# Fitting a helical minibinder to a histidine kinase

A surface that mixes aromatic and aliphatic side chains with charged ones poses a chemical problem. A binder must cover the nonpolar atoms while giving each polar group a partner or leaving it access to water. The site considered here, on a histidine kinase from Gammaproteobacteria, was such a surface.

Target sequence, possibly a single domain: MTSSVNENQLGRILRGISIPPQPQVMVDLHMEQAMPDPDMERIAEIIAQDVSLSAAVLKLVNSNAFNIEQKIASIQQAVTLLGTDCVTNLVNGLAVKSELTDDAIQALHSFWDTATDVAAISASLANQLNFKYQDECYALGLFHNAGMPLMMSRFENYQSIIEEAYQTAEFALTDVENRAFKTNHSVIGYYLAKSWGLPKSCCAVIAEHHRVDHLFRNRLPGSRLHLSFAAILKMAEHIASAYQHLGGADEDHEWNCIKHYALDHFELTEYDFDGLIEICHEQGLGLN

Starting 64-residue binder: MNDYYLQYAAIFKEDKDKMDKEEVKFFMYLYFSYNGKMDEYEELISKGYSKEELIEQLLKYILQ

Predicted structure:
């Protein structure tokens, strides 16, 4: 066993994984939102300076997943109609994809395609269930597995271990990672989300999204919101076939163990869940 | 031993002075839920402690 000669305890916990700093656009947005009276025009201006991010936000808010009747033509209009918190949450999710993607790496293409599907399906489910945090569901969908790209960059055998983890019903995915690496993508993703200033509910769900049974069994004051986010996320991962696209598995072992928690939380039968899937399919989501 | 909690305990020890009260409560939840002590968590939360008092309470449990 290798001696512990790393610089500090946090560096040991992160196993030498570098946490990228939040992009300047998010720094500027958080600074403006921290003002006593945040300026909506300034927030829109900050986002609009990033042309590709602006285009991604506009494409997203006009998508079927968001079901907004009025077509939004500018970032200023998006901020005015949806609010600064909503637009900032969407920017957070889109920024992590932009920061952690590498077009030259095929595994990252597949990963981000899957994460984008989960995000879009999460937003659709929030709308169908009248859950008012559609923007946070989308951002959470994109961000929840952002620890995986960081693990892939650090550990050459990460892909094979994660595929093994998806094949078993006996262990949480993060237990398999902990055994192999002494860390896991949920811890890394939590720290990334925290350092980028995501809402605390999102950070908590990222930490716990492979321990959903634990999350639902325990009473945490105010946890109904966290449970709603977690339930929507796990439904979206199942509909997106994340177990197949990320792990190569034929069966969603995790979902099979925890689906009753998610469905019962929203008072859904299996028949009701099939109806949600059908609407997602009509929107062009979850078809692979 | 629950490796999941140990990693979060180390983060808490390093970052506690930068946390707000809600984040401290989340780390308390992680400790108490994974150790089967949710009754103690509920009791501590009900007492109206300050952030600094909650940090002190959690450190007492972590450092035992």
């Amino acid at each position: 066993m290798t001696s512990s000669v790393n610089e500090n305890q946090l560096g040991r916990i992160l196993r030498g994984i570098s946490i990228p700093p939040q992009p300047q656009v998010m720094v500027d947005l958080h600074m403006e939102q921290a003002m006593p009276d945040p300026d909506m025009e300034r927030i829109a201006e900050i986002i609009a300076q990033d042309v590709s991010l602006s285009a991604a936000v506009l494409k997203l808010v006009n998508s079927n997943a968001f079901n907004i009747e009025q077509k939004i033509a500018s970032i200023q209009q998006a901020v005015t109609l949806l609010g600064t918190d909503c637009v900032t949450n969407l920017v957070n999710g889109l920024a992590v994809k932009s920061e952690l993607t590498d077009d030259a790496i095929q595994a990252l293409h597949s990963f981000w395609d899957t994460a984008t599907d989960v995000a879009a399906i999460s937003a659709s489910l929030a709308n169908q269930l009248n859950f008012k945090y559609q923007d946070e569901c989308y951002a959470l969908g994109l961000f929840h597995n952002a620890g995986m790209p960081l693990m892939m960059s650090r550990f050459e055998n990460y892909q094979s271990i994660i595929e093994e983890a998806y094949q078993t019903a006996e262990f949480a995915l993060t237990d398999v990672e902990n055994r192999a690496f002494k860390t896991n993508h949920s811890v890394i993703g939590y720290y990334l989300a925290k350092s980028w200033g995501l809402p605390k509910s999102c950070c908590a769900v990222i930490a716990e999204h492979h321990r959903v049974d634990h999350l639902f069994r325990n009473r945490l004051p105010g946890s109904r919101l966290h449970l709603s986010f977690a339930a929507i996320l796990k439904m979206a991962e199942h509909i997106a076939s994340a177990y197949q696209h990320l792990g190569g598995a034929d069966e969603d072992h995790e979902w099979n163990c925890i689906k009753h928690y998610a469905l019962d939380h929203f008072e859904l039968t299996e028949y009701d869940f099939d109806g949600l899937i059908e609407i997602c399919h009509e929107q062009g989501l979850g078809l692979n | 031993m629950n490796d999941y909690y140990l990693q979060y305990a180390a983060i808490f020890k390093e970052d506690k002075d930068k946390m707000d009260k809600e984040e401290v409560k989340f780390f308390m939840y992680l400790y108490f839920s994974y150790n089967g002590k949710m009754d103690e968590y509920e009791e501590l939360i009900s007492k109206g402690y300050s952030k600094e008092e909650l940090i002190e309470q959690l450190l007492k449990y972590i450092l035992q």

All structures were computed, and every statement about binding came from a prediction of interface quality, not from a measurement.

In the starting model, binder helices 1 and 2 lay across target helices bearing V187, Y190, Y191, A204 and A207, while helix 3 reached the target loop from N218 to P221. Each trial was built on the best design so far and compared with it.

## Trial 1: Y34W

Y34W, in binder helix 2, was predicted to leave binding about the same. The tyrosine had hydrogen-bonded to target E208 and rested against target R211 and H214. Tryptophan kept the packing without the hydrogen bond, suggesting that an aromatic face mattered more than the hydroxyl. The mutation was not kept.

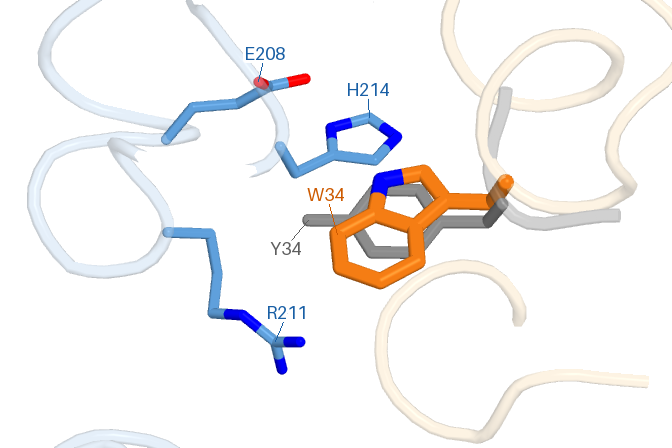
Y34W beside target E208, R211 and H214, with the old side chain gray, the new one orange and target residues blue. Throughout, dashed lines are the polar contacts of just the one model drawn; the text follows the consensus of the predictions, so the two can differ.

## Trial 2: Q7L

Predicted binding changed little with Q7L in helix 1. Leucine preserved the glutamine's contacts with target I13 and V187 but could not hydrogen-bond to target N178. That bond appeared dispensable, or was offset by shifts elsewhere. The binder retained Q7.

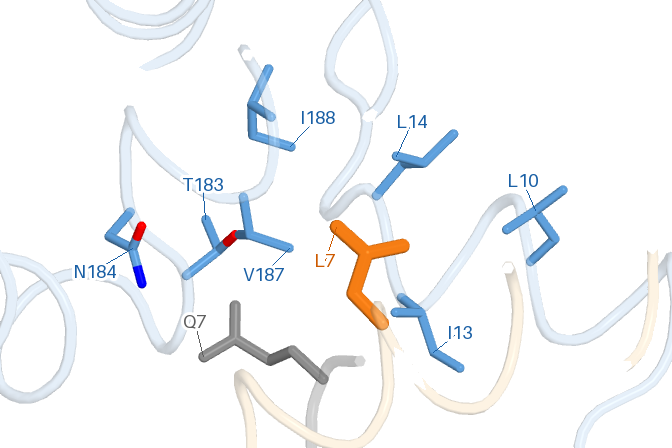
Q7L among target residues including I13, T183, N184 and V187.

## Trial 3: Y34R

Y34R was predicted to weaken binding greatly and was discarded. Arginine replaced the hydrogen bond to target E208 with a salt bridge and bonded to target H214, but it also brought positive charge close to target R211. Repulsion and the loss of the ring may have outweighed the new bonds.

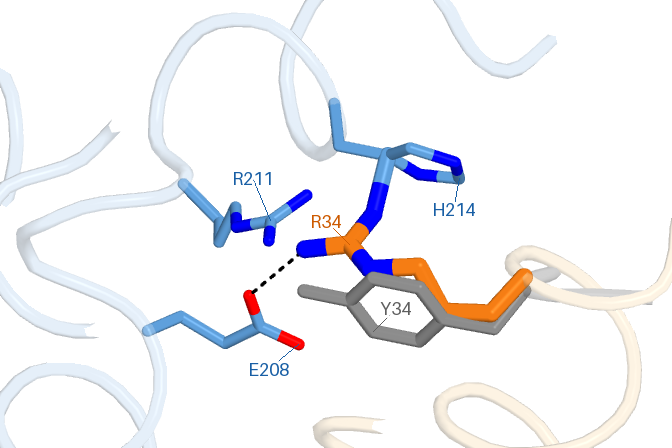
Y34R with target E208, R211 and H214.

## Trial 4: K16G+Y34E

Together, K16G+Y34E were predicted to weaken binding severely. Binder K16, in helix 1, had made no steady target contact, whereas Y34 had met target E208, R211 and H214. The mutant could not be placed reliably, so its contacts offered no explanation. Glycine might have destabilized the helix, or glutamate might have repelled target E208. Neither was kept.

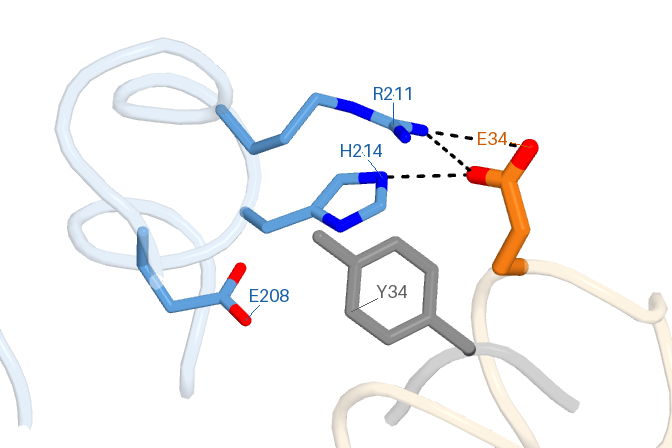
Y34E with target E208, R211 and H214.

## Trial 5: E22W+E23D

The helix 2 pair E22W+E23D left predicted binding essentially unchanged. Tryptophan maintained the contact of E22 with target K200 and reached target P221, hydrogen-bonding to its backbone. At binder position 23, the shorter aspartate gave up a hydrogen bond to target Y190 and a salt bridge to K194, pairing with K200 instead. A gain and a loss may have cancelled, and the starting design stayed in place.

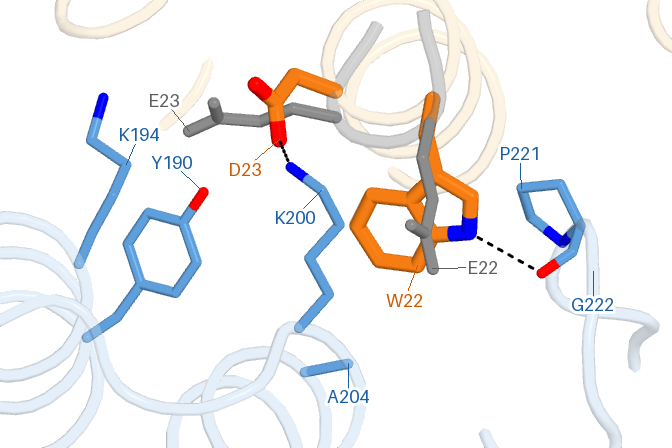
E22W+E23D near target Y190, K194, K200, A204 and P221.

## Trial 6: D15R

In helix 1, D15R was predicted to weaken binding. Aspartate had formed a hydrogen bond with target Y191 and a salt bridge with target K194, while arginine only grazed target Y191 and S195. Losing both bonds with little packing in return probably explained the result. The mutation was dropped.

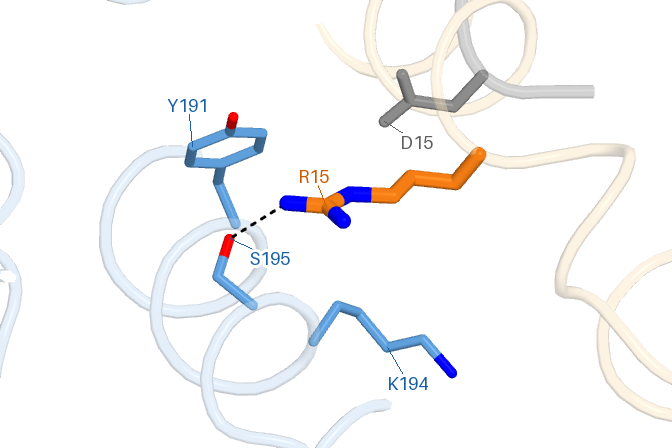
D15R beside target Y191, K194 and S195.

## Trial 7: E42R

E42R, in helix 3, made no appreciable difference to predicted binding and was not adopted. A salt bridge with target R219 gave way to a glancing contact with target N218. Ion pairs on loops often contribute little because water competes for both charges, which may have applied here.

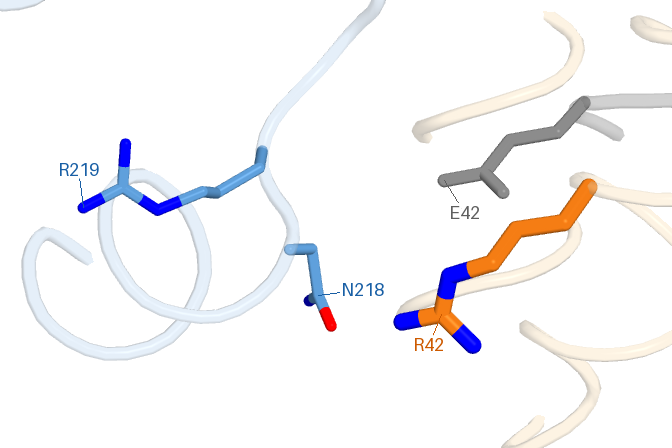
E42R beside target N218 and R219.

## Trial 8: F27S

The helix 2 mutation F27S was predicted to weaken binding sharply and was rejected. Phenylalanine had lain against target Y190, and with serine no dependable bound arrangement emerged. The small polar side chain plausibly removed nonpolar bulk that supported the interface, the binder's fold, or both.

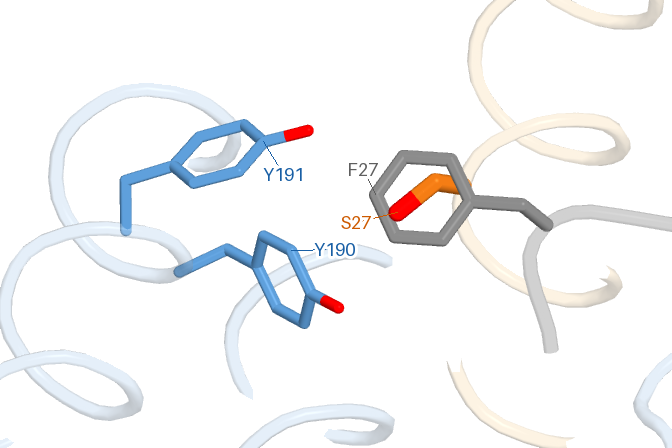
F27S with target Y190 and Y191.

## Trial 9: Y8M+F27W

Much weaker binding was predicted for Y8M+F27W. Both original binder rings had touched target Y190, and Y8, on helix 1, had also met target V187 and A207. The mutant's placement was too uncertain to interpret. Flexible methionine may have filled the space poorly, or tryptophan may have crowded it. Both were set aside.

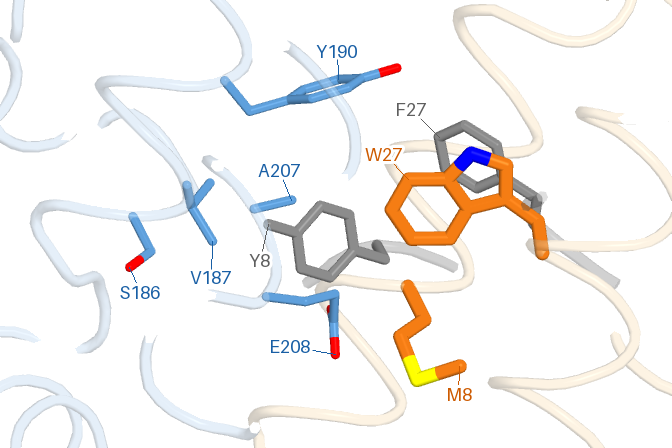
Y8M+F27W near target V187, Y190 and A207.

## Trial 10: A10H+D15Y

Combining A10H+D15Y in helix 1 was predicted to weaken binding. Alanine had fitted against target Q9 and I13, but histidine found no steady partner. Tyrosine leaned on target Y191 while giving up the aspartate's bonds to Y191 and K194. Either mutation could have caused the decline, and the starting design remained the best so far.

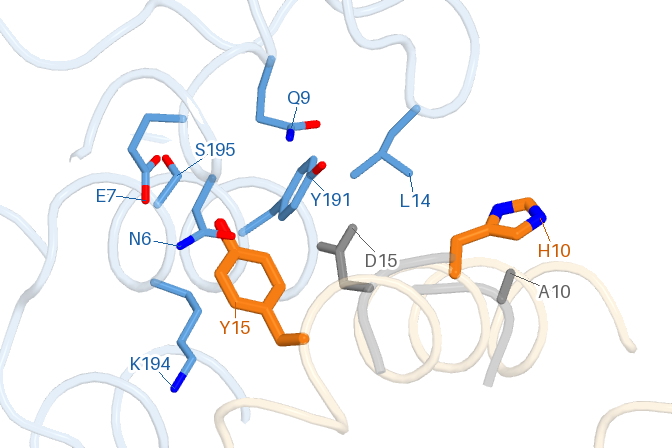
A10H+D15Y with target residues including Q9, Y191, K194 and S195.

## Trial 11: E22W

On its own, E22W was predicted to strengthen binding, and this variant became the best design so far. Glutamate had touched only target K200. Tryptophan added packing against target A204 and a hydrogen bond to the backbone of target P221, although several contacts elsewhere also shifted.

An indole offers a broad nonpolar face and an NH donor, which seemed to suit this meeting of helix and loop. Comparison with trial 5 implied that E23D had masked the benefit, showing how a neutral pair can conceal a useful mutation.

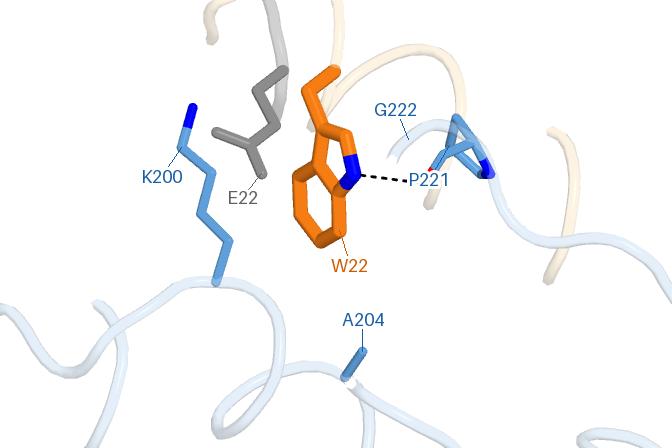
E22W beside target K200, A204, P221 and G222.

## Trial 12: Y8F+E14K

Added to the W22 design, Y8F+E14K in helix 1 was predicted to weaken binding. Phenylalanine retained the tyrosine's contacts with target V187, Y190 and A207. Whereas binder E14 had just brushed target R12, lysine lay against target L10 and hydrogen-bonded to target Y191.

These local contacts did not explain the decline. Elsewhere, binder W22 and Y29 lost hydrogen bonds to target P221 and E208, respectively, though other bonds formed. Neither mutation was carried forward.

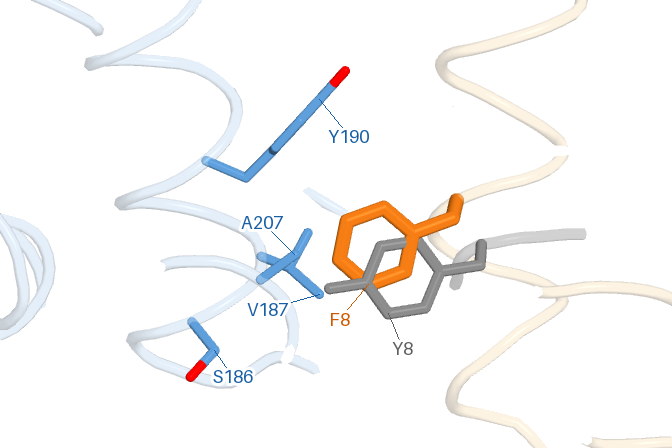
Y8F with target S186, V187, Y190 and A207.

## Trial 13: Y4V+F27I

Y4V+F27I, in helices 1 and 2, was predicted to strengthen binding, and both mutations joined E22W. Binder Y4 had rested on target N178, and F27 on target Y190. Their smaller replacements touched those residues only lightly. Meanwhile, binder I11 gained contact with target Y190, and binder Q7 hydrogen-bonded to target T183.

Reduced bulk may have let the helices settle differently, although neither mutation could be credited alone. Unlike serine or tryptophan, isoleucine kept position 27 nonpolar without enlarging it.

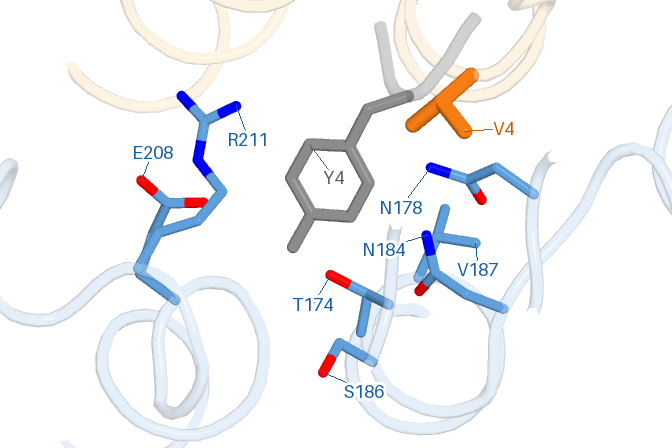
Y4V among target residues including N178, N184 and V187.

## Trial 14: D15F

Stronger binding was predicted for D15F, which was kept. In the best design so far, D15 merely lay against target K194, without its original polar bonds. Phenylalanine spread across target Y191, K194 and S195, and binder W22 acquired contacts with target S223 and H226.

The ring probably suited the tyrosine face and the lysine's hydrocarbon stem, supplying packing that arginine had not. The similar D15Y had been tested alongside A10H and while aspartate still made its bonds, so its different outcome could not be blamed on the hydroxyl alone.

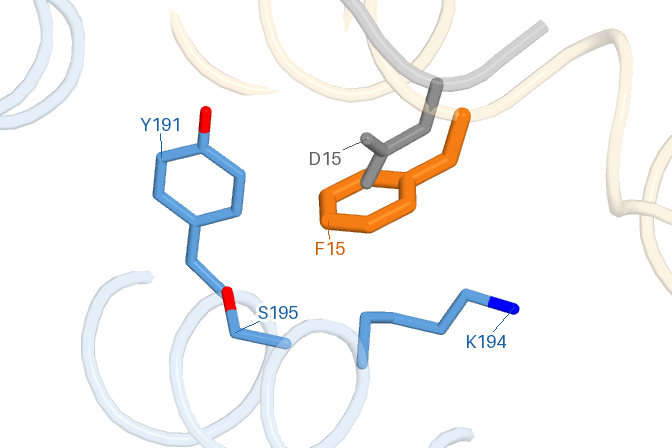
D15F beside target Y191, K194 and S195.

## Y4V+D15F+E22W+F27I

The best design overall carried Y4V+D15F+E22W+F27I. It was predicted to bind far more strongly than the starting design, with a confidently modelled interface.

Final sequence: MNDVYLQYAAIFKEFKDKMDKWEVKFIMYLYFSYNGKMDEYEELISKGYSKEELIEQLLKYILQ

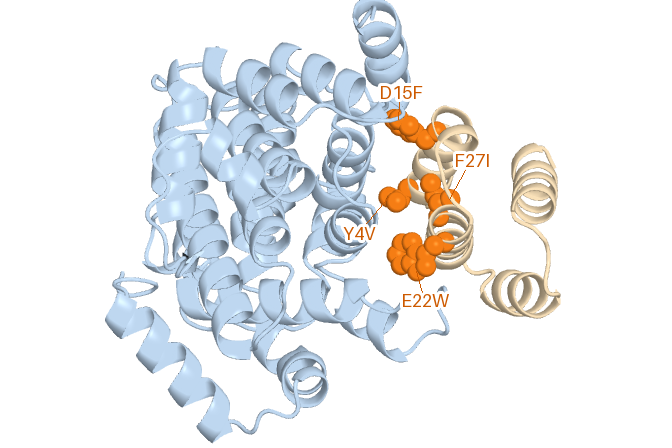
The final complex, with the target pale blue, the binder pale orange and side chains that differ from the start shown as orange spheres.

## What this target wants from a binder

The predictions favored a largely nonpolar center, with binder Y8, I11, F15 and I27 covering target V187, Y190 and Y191, and binder W22, F26 and L30 extending over target A204 and A207. The clearest individual gains came from tryptophan at position 22 and, once the other changes were present, phenylalanine at 15. Valine at 4 and isoleucine at 27 were supported only as a pair.

Around this center, the models favored an uncharged aromatic at binder position 34 and a glutamate at 23, long enough to reach target K194. Binder positions 7 and 42 each tolerated the one replacement tried. The predictions argued against arginine at binder positions 15 or 34 and serine at 27. They also gave reason to retain Y8, though its replacements were tested only alongside other mutations.